# Nanobody substitutions against a Dickeya NIPSNAP family protein

Target, a NIPSNAP family protein from Dickeya: MMSVFQLRTYTLKTAAAASQYAEIWYRHIESLKLFHIATHGVFRPQENDRQVVALVSYADGVDIQATTLAYMSSDAFHADMAGFEMAMIENVEETQLVALPASPLQ

Starting nanobody, numbered sequentially along its chain: QVQLQESGGGLVQAGGSLRLSCTTSGFTFPVYVDSWFRQAPGEEREFVGAIDTLNGATDYADSVKGRFTISRDNAKNTFYLQMNSLKTEDTAVYYCARKDFGGFFRLSRVWGQGTQVTVSS

Backbone model:
Amino acid sequence: MMSVFQLRTYTLKTAAAASQYAEIWYRHIESLKLFHIATHGVFRPQENDRQVVALVSYADGVDIQATTLAYMSSDAFHADMAGFEMAMIENVEETQLVALPASPLQ
Amino acid sequence: QVQLQESGGGLVQAGGSLRLSCTTSGFTFPVYVDSWFRQAPGEEREFVGAIDTLNGATDYADSVKGRFTISRDNAKNTFYLQMNSLKTEDTAVYYCARKDFGGFFRLSRVWGQGTQVTVSS
């Protein structure tokens, strides 16, 4: 096993904020690559218009906390987030995942 | 881990002003939202206002808009709630909180211990 996966569900205060945050995630896909974080999918739940869901992964042995600190301190992250109010993110749920041997994502 | 401590609560007459402080210490990621909440006896804890570190954007509950102001002094690791035109219904225990986005992949919230504000008529 070489990667640690995270499934993150962001709940926004409004549907409009969720749409705005989904567009930020399009930019995050590219900026995360600078920090060796792969994005495997970004989704909108069909039955909850206030949510955005992302599946990402880190290489095995990466210090996730240190990598996250570096990313959030970067110009790329701040450019992605320009004009967005962080208070609009109401909740974030995170599940850490390890791929099963037969899983298409490894 | 971040720790929060409120100060500045007390007794004040209606129409008066009071400034609460929340001093922070310990490790935090550089993107977070600092907030004030309050709780009157027998009631749920209610949102008062928030300020973020990304854009400095503020948000307030309708009941306090125009009367309360949140500000931050990063050099002192402190954020404030300036309360003006106080009303008896503002009487509550006030809590500061930090919503830490521990990277964009994790959210945690930390609370202070609370400070009593009492507004007398």

All structures and binding outcomes here were computed, and none came from an assay.

## CDR1 and its neighbours

Round 1 tried Phe29Tyr in the binder's CDR1, where phenylalanine lay against the target's helical residues Gln65, Thr68, Leu69 and Met72. According to the prediction, the binder became no better or worse at holding the target, so the starting design remained the reference, the best design so far. Tyrosine met the same residues, suggesting that its hydroxyl added little.

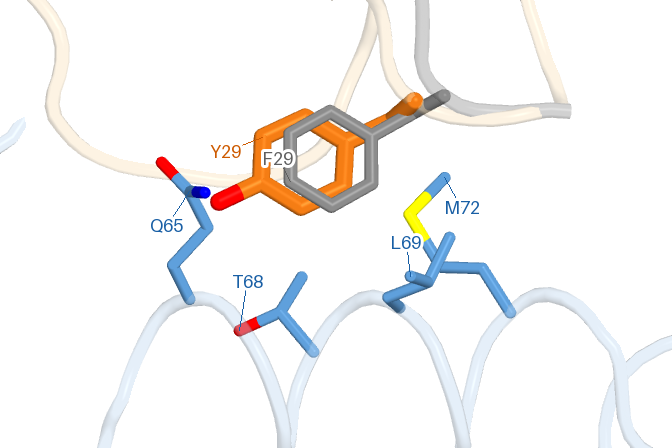
Phe29Tyr, with the old side chain in gray, the new one in orange, and target Gln65, Thr68, Leu69 and Met72 in blue. Each close-up shows one of several predicted models, with close polar atoms joined by dashes; the text goes by what most predictions agree on, which may be fewer bonds.

Round 2 combined Phe29Tyr/Asp52Lys/Gly102Glu/Arg106Asn. Asp52 in CDR2 had hydrogen-bonded to the backbone of target Met86, while in CDR3 Gly102 grazed target Thr68 and Met72, and Arg106 grazed Glu94. Judged against the reference, the predicted hold was looser, and the set was dropped. No reliable pose emerged. Losing the Asp52 bond was a plausible cause, but was not tested alone.

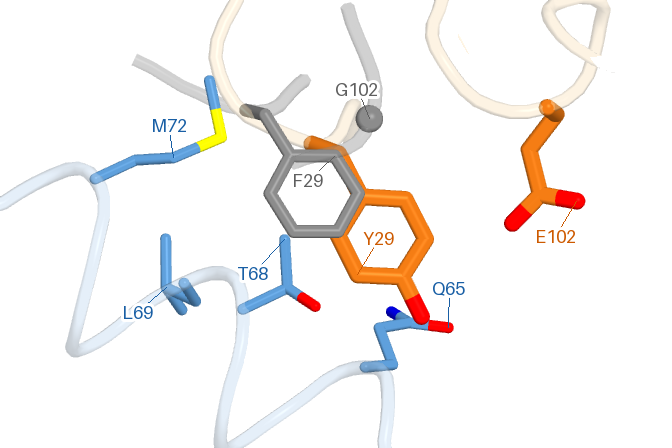
Phe29Tyr and Gly102Glu laid onto the earlier pose, beside target Gln65, Thr68, Leu69 and Met72.

Round 3 made Val33Ile in CDR1, enlarging a side chain that rested on target Met86 and Ala87. With it, the modelled binder held the target less firmly, so valine stayed. The variant could not be placed with confidence; perhaps the site lacked room for another carbon.

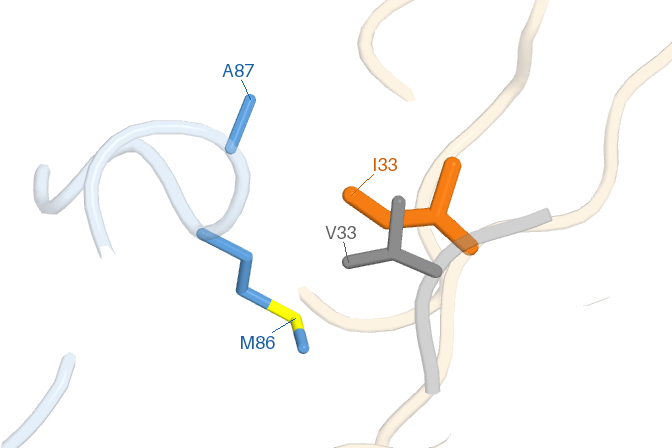
Val33Ile beside target Met86 and Ala87.

## Around target Glu85 and Met86

Round 4 introduced Ala57Ile in CDR2, where alanine touched Glu85 in a target loop. The interface was predicted to become stronger, and the variant became the reference. Isoleucine still lay against Glu85, probably covering more of the loop. Elsewhere, binder Asn55 gained a hydrogen bond to the target's Met81 backbone and binder Phe104 reached Gln65, although binder Asp59 came near the like-charged Glu85.

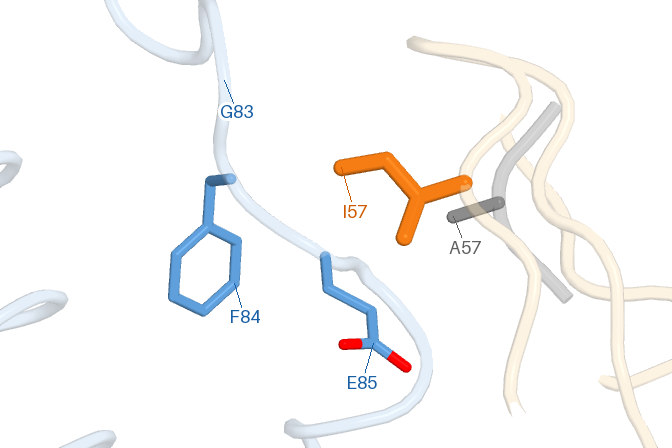
Ala57Ile beside target Gly83, Phe84 and Glu85.

Round 5 tested Phe101Trp in CDR3, whose phenyl ring sat against target Met86 and Ile89. Carrying it, the binder was impaired in predicted binding, and phenylalanine was retained. The pose was uncertain, but the larger indole may have fitted this hydrophobic patch poorly.

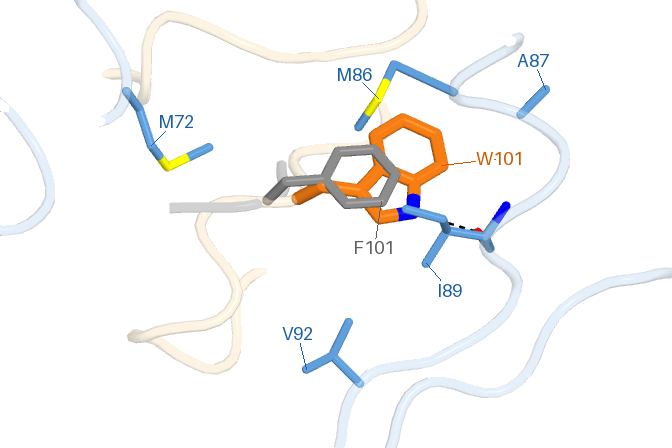
Phe101Trp among target Met72, Met86, Ala87, Ile89 and Val92.

## Across the three binding loops

Round 6 removed a CDR3 ring with Phe105Gly. Phe105 had touched target Arg8 in the starting design, but had no stable partner in the reference. For predicted binding, the substitution was inconsequential, and it was not adopted. Glycine only brushed target Val92 and Glu94, and the ring had apparently contributed little in this setting.

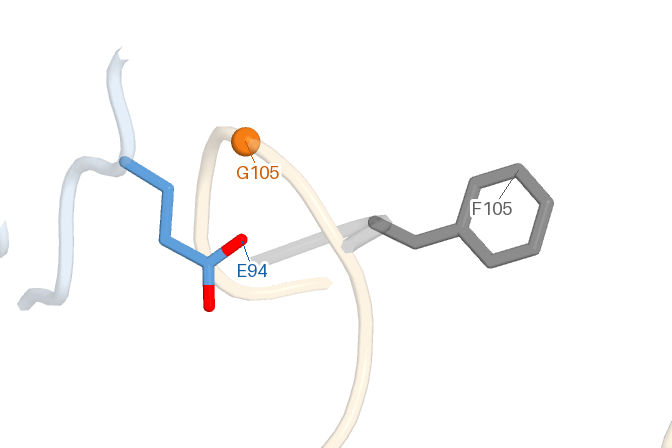
Phe105Gly near target Glu94, with the old binder laid onto the new pose.

Round 7 combined Val31Ile/Thr53Asn/Phe104Pro/Phe105Gly. Val31 in CDR1 had nestled against target Met72, Phe77 and Met86, and Phe104 against Gln65; Thr53 and Phe105 had no lasting contacts. The prediction made this binder better at holding the target, and all four substitutions were carried forward. Ile31 kept valine's partners, Asn53 and Pro104 made no stable contact, and Gly105 skimmed target Val92. Isoleucine may have filled the hydrophobic patch better, or proline stiffened CDR3, but their effects were not separated.

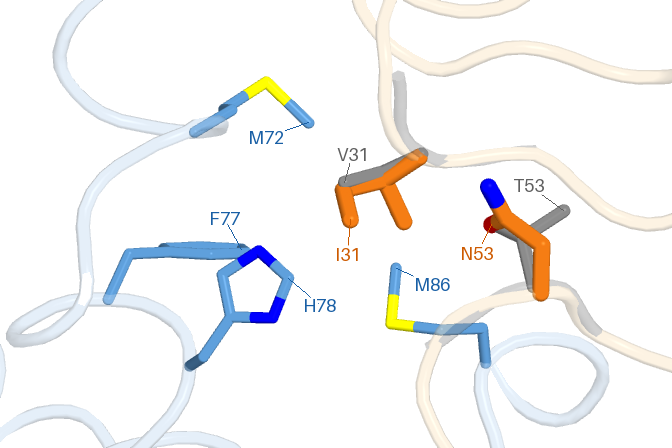
Val31Ile and Thr53Asn, with target Met72, Phe77, His78 and Met86.

Round 8 tried Ile31Phe/Leu54Ile/Asp100Glu/Gly105Phe. Ile31 occupied that same patch, and Leu54 in CDR2 lay on target His78, Met81 and Met86, while Asp100 and Gly105 had little or no contact. Against the reference, the computed hold was far looser, and the set was discarded. Phe31 reached target Met81, Ile54 lost it, and Glu100 and Phe105 found no stable partner. Binder Asp52 lost its bond to the Met86 backbone, and binder Asp59 its salt bridge to Lys13. The reshaped side chains may have shifted CDR2 away from these anchors.

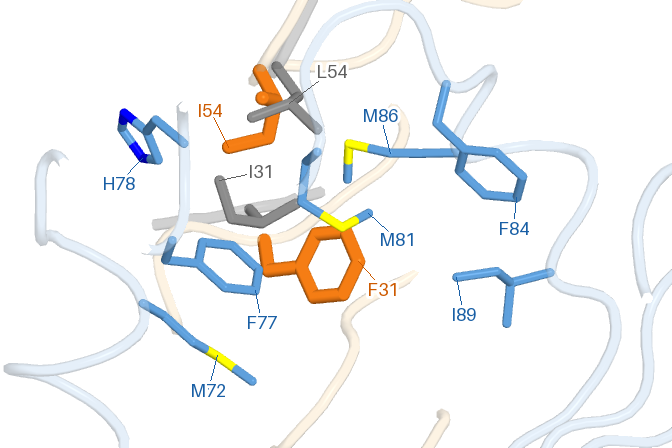
Ile31Phe and Leu54Ile among target Met72, Phe77, His78, Met81 and Met86.

Round 9 made Phe29Tyr/Asn55Met/Gly105Arg/Leu107Tyr. Phe29 had touched target Gln65 and Leu69, and Asn55 had hydrogen-bonded to the backbone of target Met81 and Phe84. In CDR3, Leu107 lay on the target's strand residues Asn91 and Val92, and Gly105 grazed the latter. With these substitutions, the binder was predicted to hold the target far less firmly, and none was kept. There was no dependable pose, though methionine's inability to replace the Asn55 bonds offered one explanation.

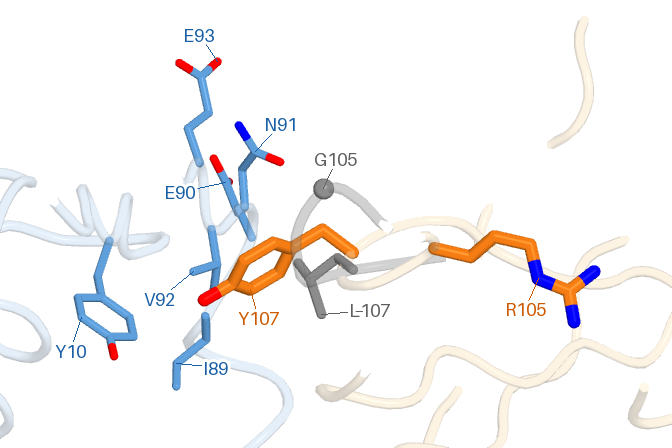
Leu107Tyr and Gly105Arg laid onto the earlier pose, with target Tyr10 and Ile89 through Glu93.

Round 10 combined Leu54Asn/Lys99Asn/Phe101Ser/Leu107Gly. Leu54 and Phe101 had both pressed on target Met86, Lys99 in CDR3 had hydrogen-bonded to the target's Ile89 backbone, and Leu107 had covered Asn91 and Val92. The interface was expected to become far weaker, so the reference stood. No trustworthy pose was found. Removing three hydrophobic side chains and shortening a hydrogen-bond donor probably took away too much at once.

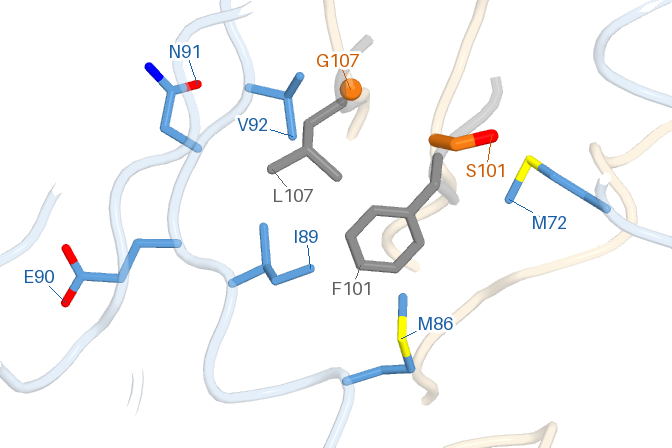
Phe101Ser and Leu107Gly laid onto the earlier pose, with target Met72, Met86, Ile89, Asn91 and Val92.

## CDR3 and the CDR2 turn

Round 11 introduced Asp100Tyr at a CDR3 position with no persistent target contact. Carrying it, the binder was improved in predicted binding and became the reference. Tyrosine had no persistent partner either, so the contacts did not explain the gain.

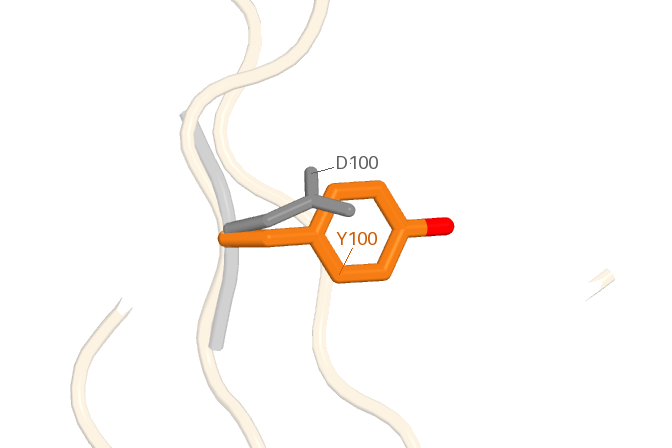
Asp100Tyr, with no target residue close enough to be drawn.

Round 12 tested Gly105Phe alone, where glycine lightly touched target Arg8, Val92 and Glu94. For computed binding, it was harmful, and glycine stayed. Yet the ring reached target Gln6, Arg8, Tyr58, Ile64, Thr68 and Glu94. Covering this largely polar surface, or adjusting the loop to do so, may have cost more than the contacts returned.

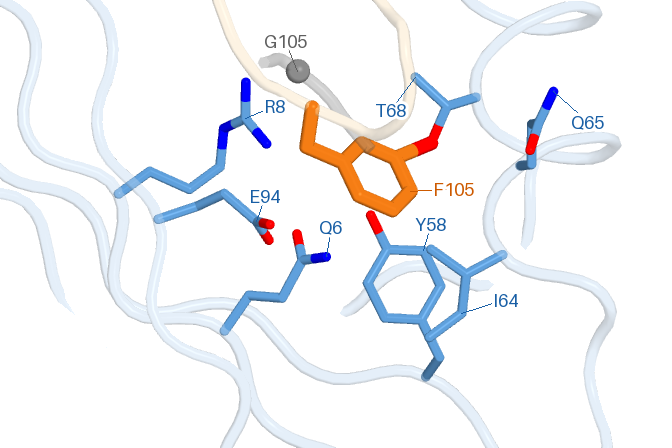
Gly105Phe among target Gln6, Arg8, Tyr58, Ile64, Thr68 and Glu94.

Round 13 made Asn55His, replacing the CDR2 residue bonded to the backbone of target Met81 and Phe84. According to the prediction, the binder became far worse at holding the target, and asparagine was retained. The pose was unresolved. Histidine can form hydrogen bonds, but its ring probably could not reproduce the compact amide's geometry, which would also apply to the methionine of round 9.

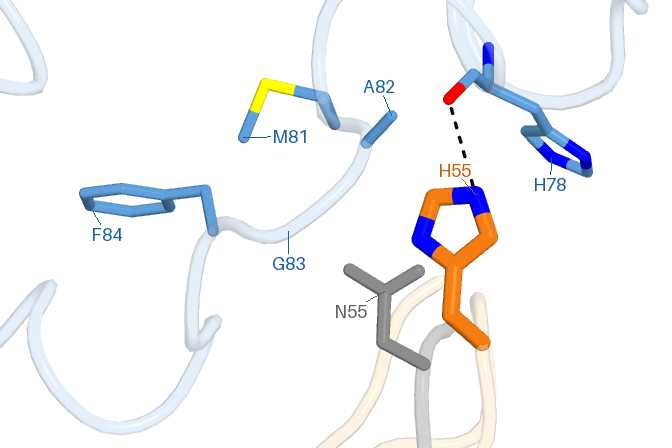
Asn55His beside target His78 and Met81 through Phe84.

Round 14 combined Gly56Asp/Gly102Pro/Gly103Ser/Arg109Lys. The two CDR3 glycines had just brushed target Thr68, while Gly56 in CDR2 and Arg109 in CDR3 had no stable contacts. Judged against the reference, the modelled hold was firmer, and the whole set was adopted. Of the new residues, only Ser103 even grazed the target, at Thr68, Met72 and Glu94. Neighbouring Pro104, however, now lay against target Arg8 and Thr68 and made a backbone hydrogen bond to Tyr10, while binder Phe29 lost Gln65. Replacing flexible glycines may have settled CDR3 into a better shape, though no substitution was isolated.

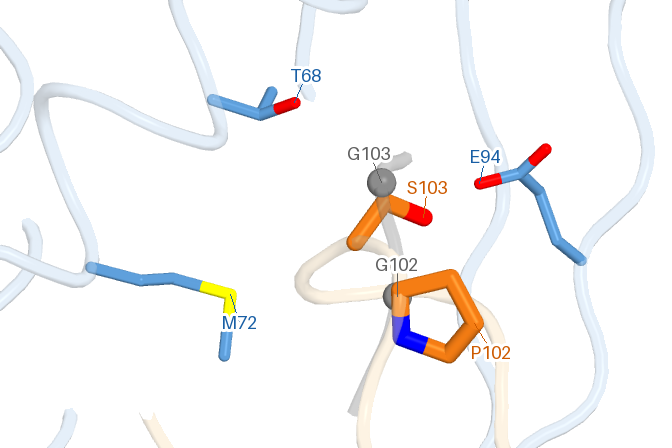
Gly103Ser and Gly102Pro near target Thr68, Met72 and Glu94.

Round 15 tried Ser103Val, where serine skirted target Thr68, Met72 and Glu94. With valine, the binder held the target less firmly in the prediction, so serine stayed. Valine leaned on target Gln65, while binder Pro104 lost Met72 and switched its backbone bond from Tyr10 to Gln6. The branched side chain seemed to have displaced the loop.

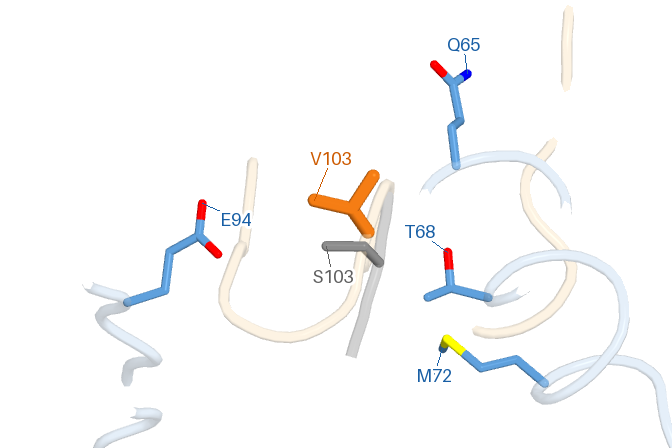
Ser103Val beside target Gln65, Thr68, Met72 and Glu94.

Round 16 introduced Gly105Tyr, where glycine made only glancing contact with target Arg8 and Val92 through Glu94. The interface was computed to become stronger, and tyrosine was carried forward. It lay against target Gln6, Arg8, Ile64, Thr68 and Glu94, much as phenylalanine had in round 12, while binder Phe101 lost Val92. The hydroxyl may have suited these polar surroundings, but CDR3 had also changed in between and might have presented a ring better.

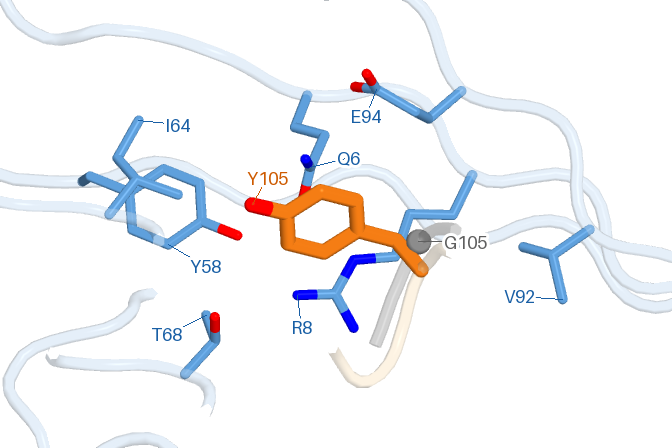
Gly105Tyr among target Gln6, Arg8, Ile64, Thr68 and Glu94.

## The base of CDR2

Round 17 tested Ala50Trp, where alanine only just reached target Ala87. Carrying it, the binder was essentially unchanged in predicted binding, and the reference stood. Tryptophan rested on target Lys13 and Ala87 and hydrogen-bonded to Glu85, but binder Asp52 lost its packing against Met86, possibly offsetting those gains.

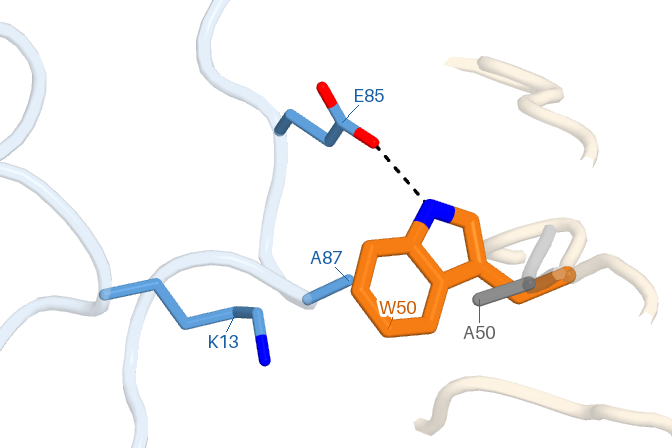
Ala50Trp beside target Lys13, Glu85 and Ala87.

## The whole interface

The best design came from round 16 and was predicted to bind far better than the start, with a confidently modelled interface: QVQLQESGGGLVQAGGSLRLSCTTSGFTFPIYVDSWFRQAPGEEREFVGAIDNLNDITDYADSVKGRFTISRDNAKNTFYLQMNSLKTEDTAVYYCARKYFPSPYRLSKVWGQGTQVTVSS

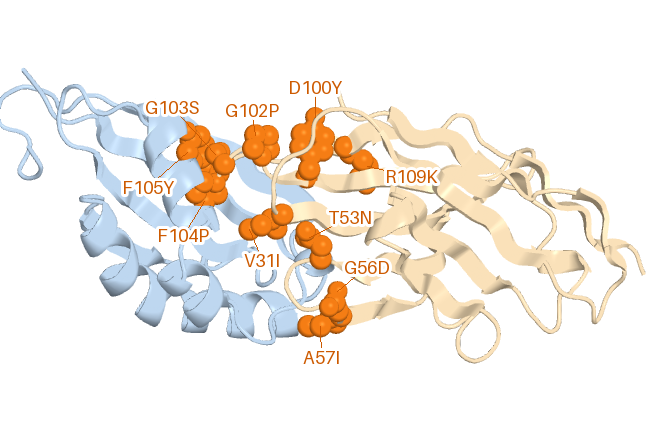
The final complex, with the target in pale blue, the binder in pale orange, and side chains that differ from the start as orange spheres.

The predictions favored a hydrophobic cluster around target Met86, formed by binder Ile31, Val33, Leu54 and Phe101. Beside it, Phe29 and Pro30 covered target Leu69, and Ile57 did better than alanine along the target's Gly83 to Glu85 loop. They also favored keeping the binder's polar anchors: Asp52, Asn55 and Lys99 bonded to the target backbone, and Asp59 paired with target Lys13.

In CDR3, the preferred arrangement was Pro102, Ser103 and Pro104, followed by Tyr105 against target Gln6, Arg8, Ile64, Thr68 and Glu94. Tyr100 helped without an evident contact. The predictions argued against enlarging Val33 or Phe101, replacing Asn55, putting valine at 103, or removing several hydrophobic contacts together. Extra contact alone was not enough, as tryptophan at 50 and phenylalanine at 105 showed.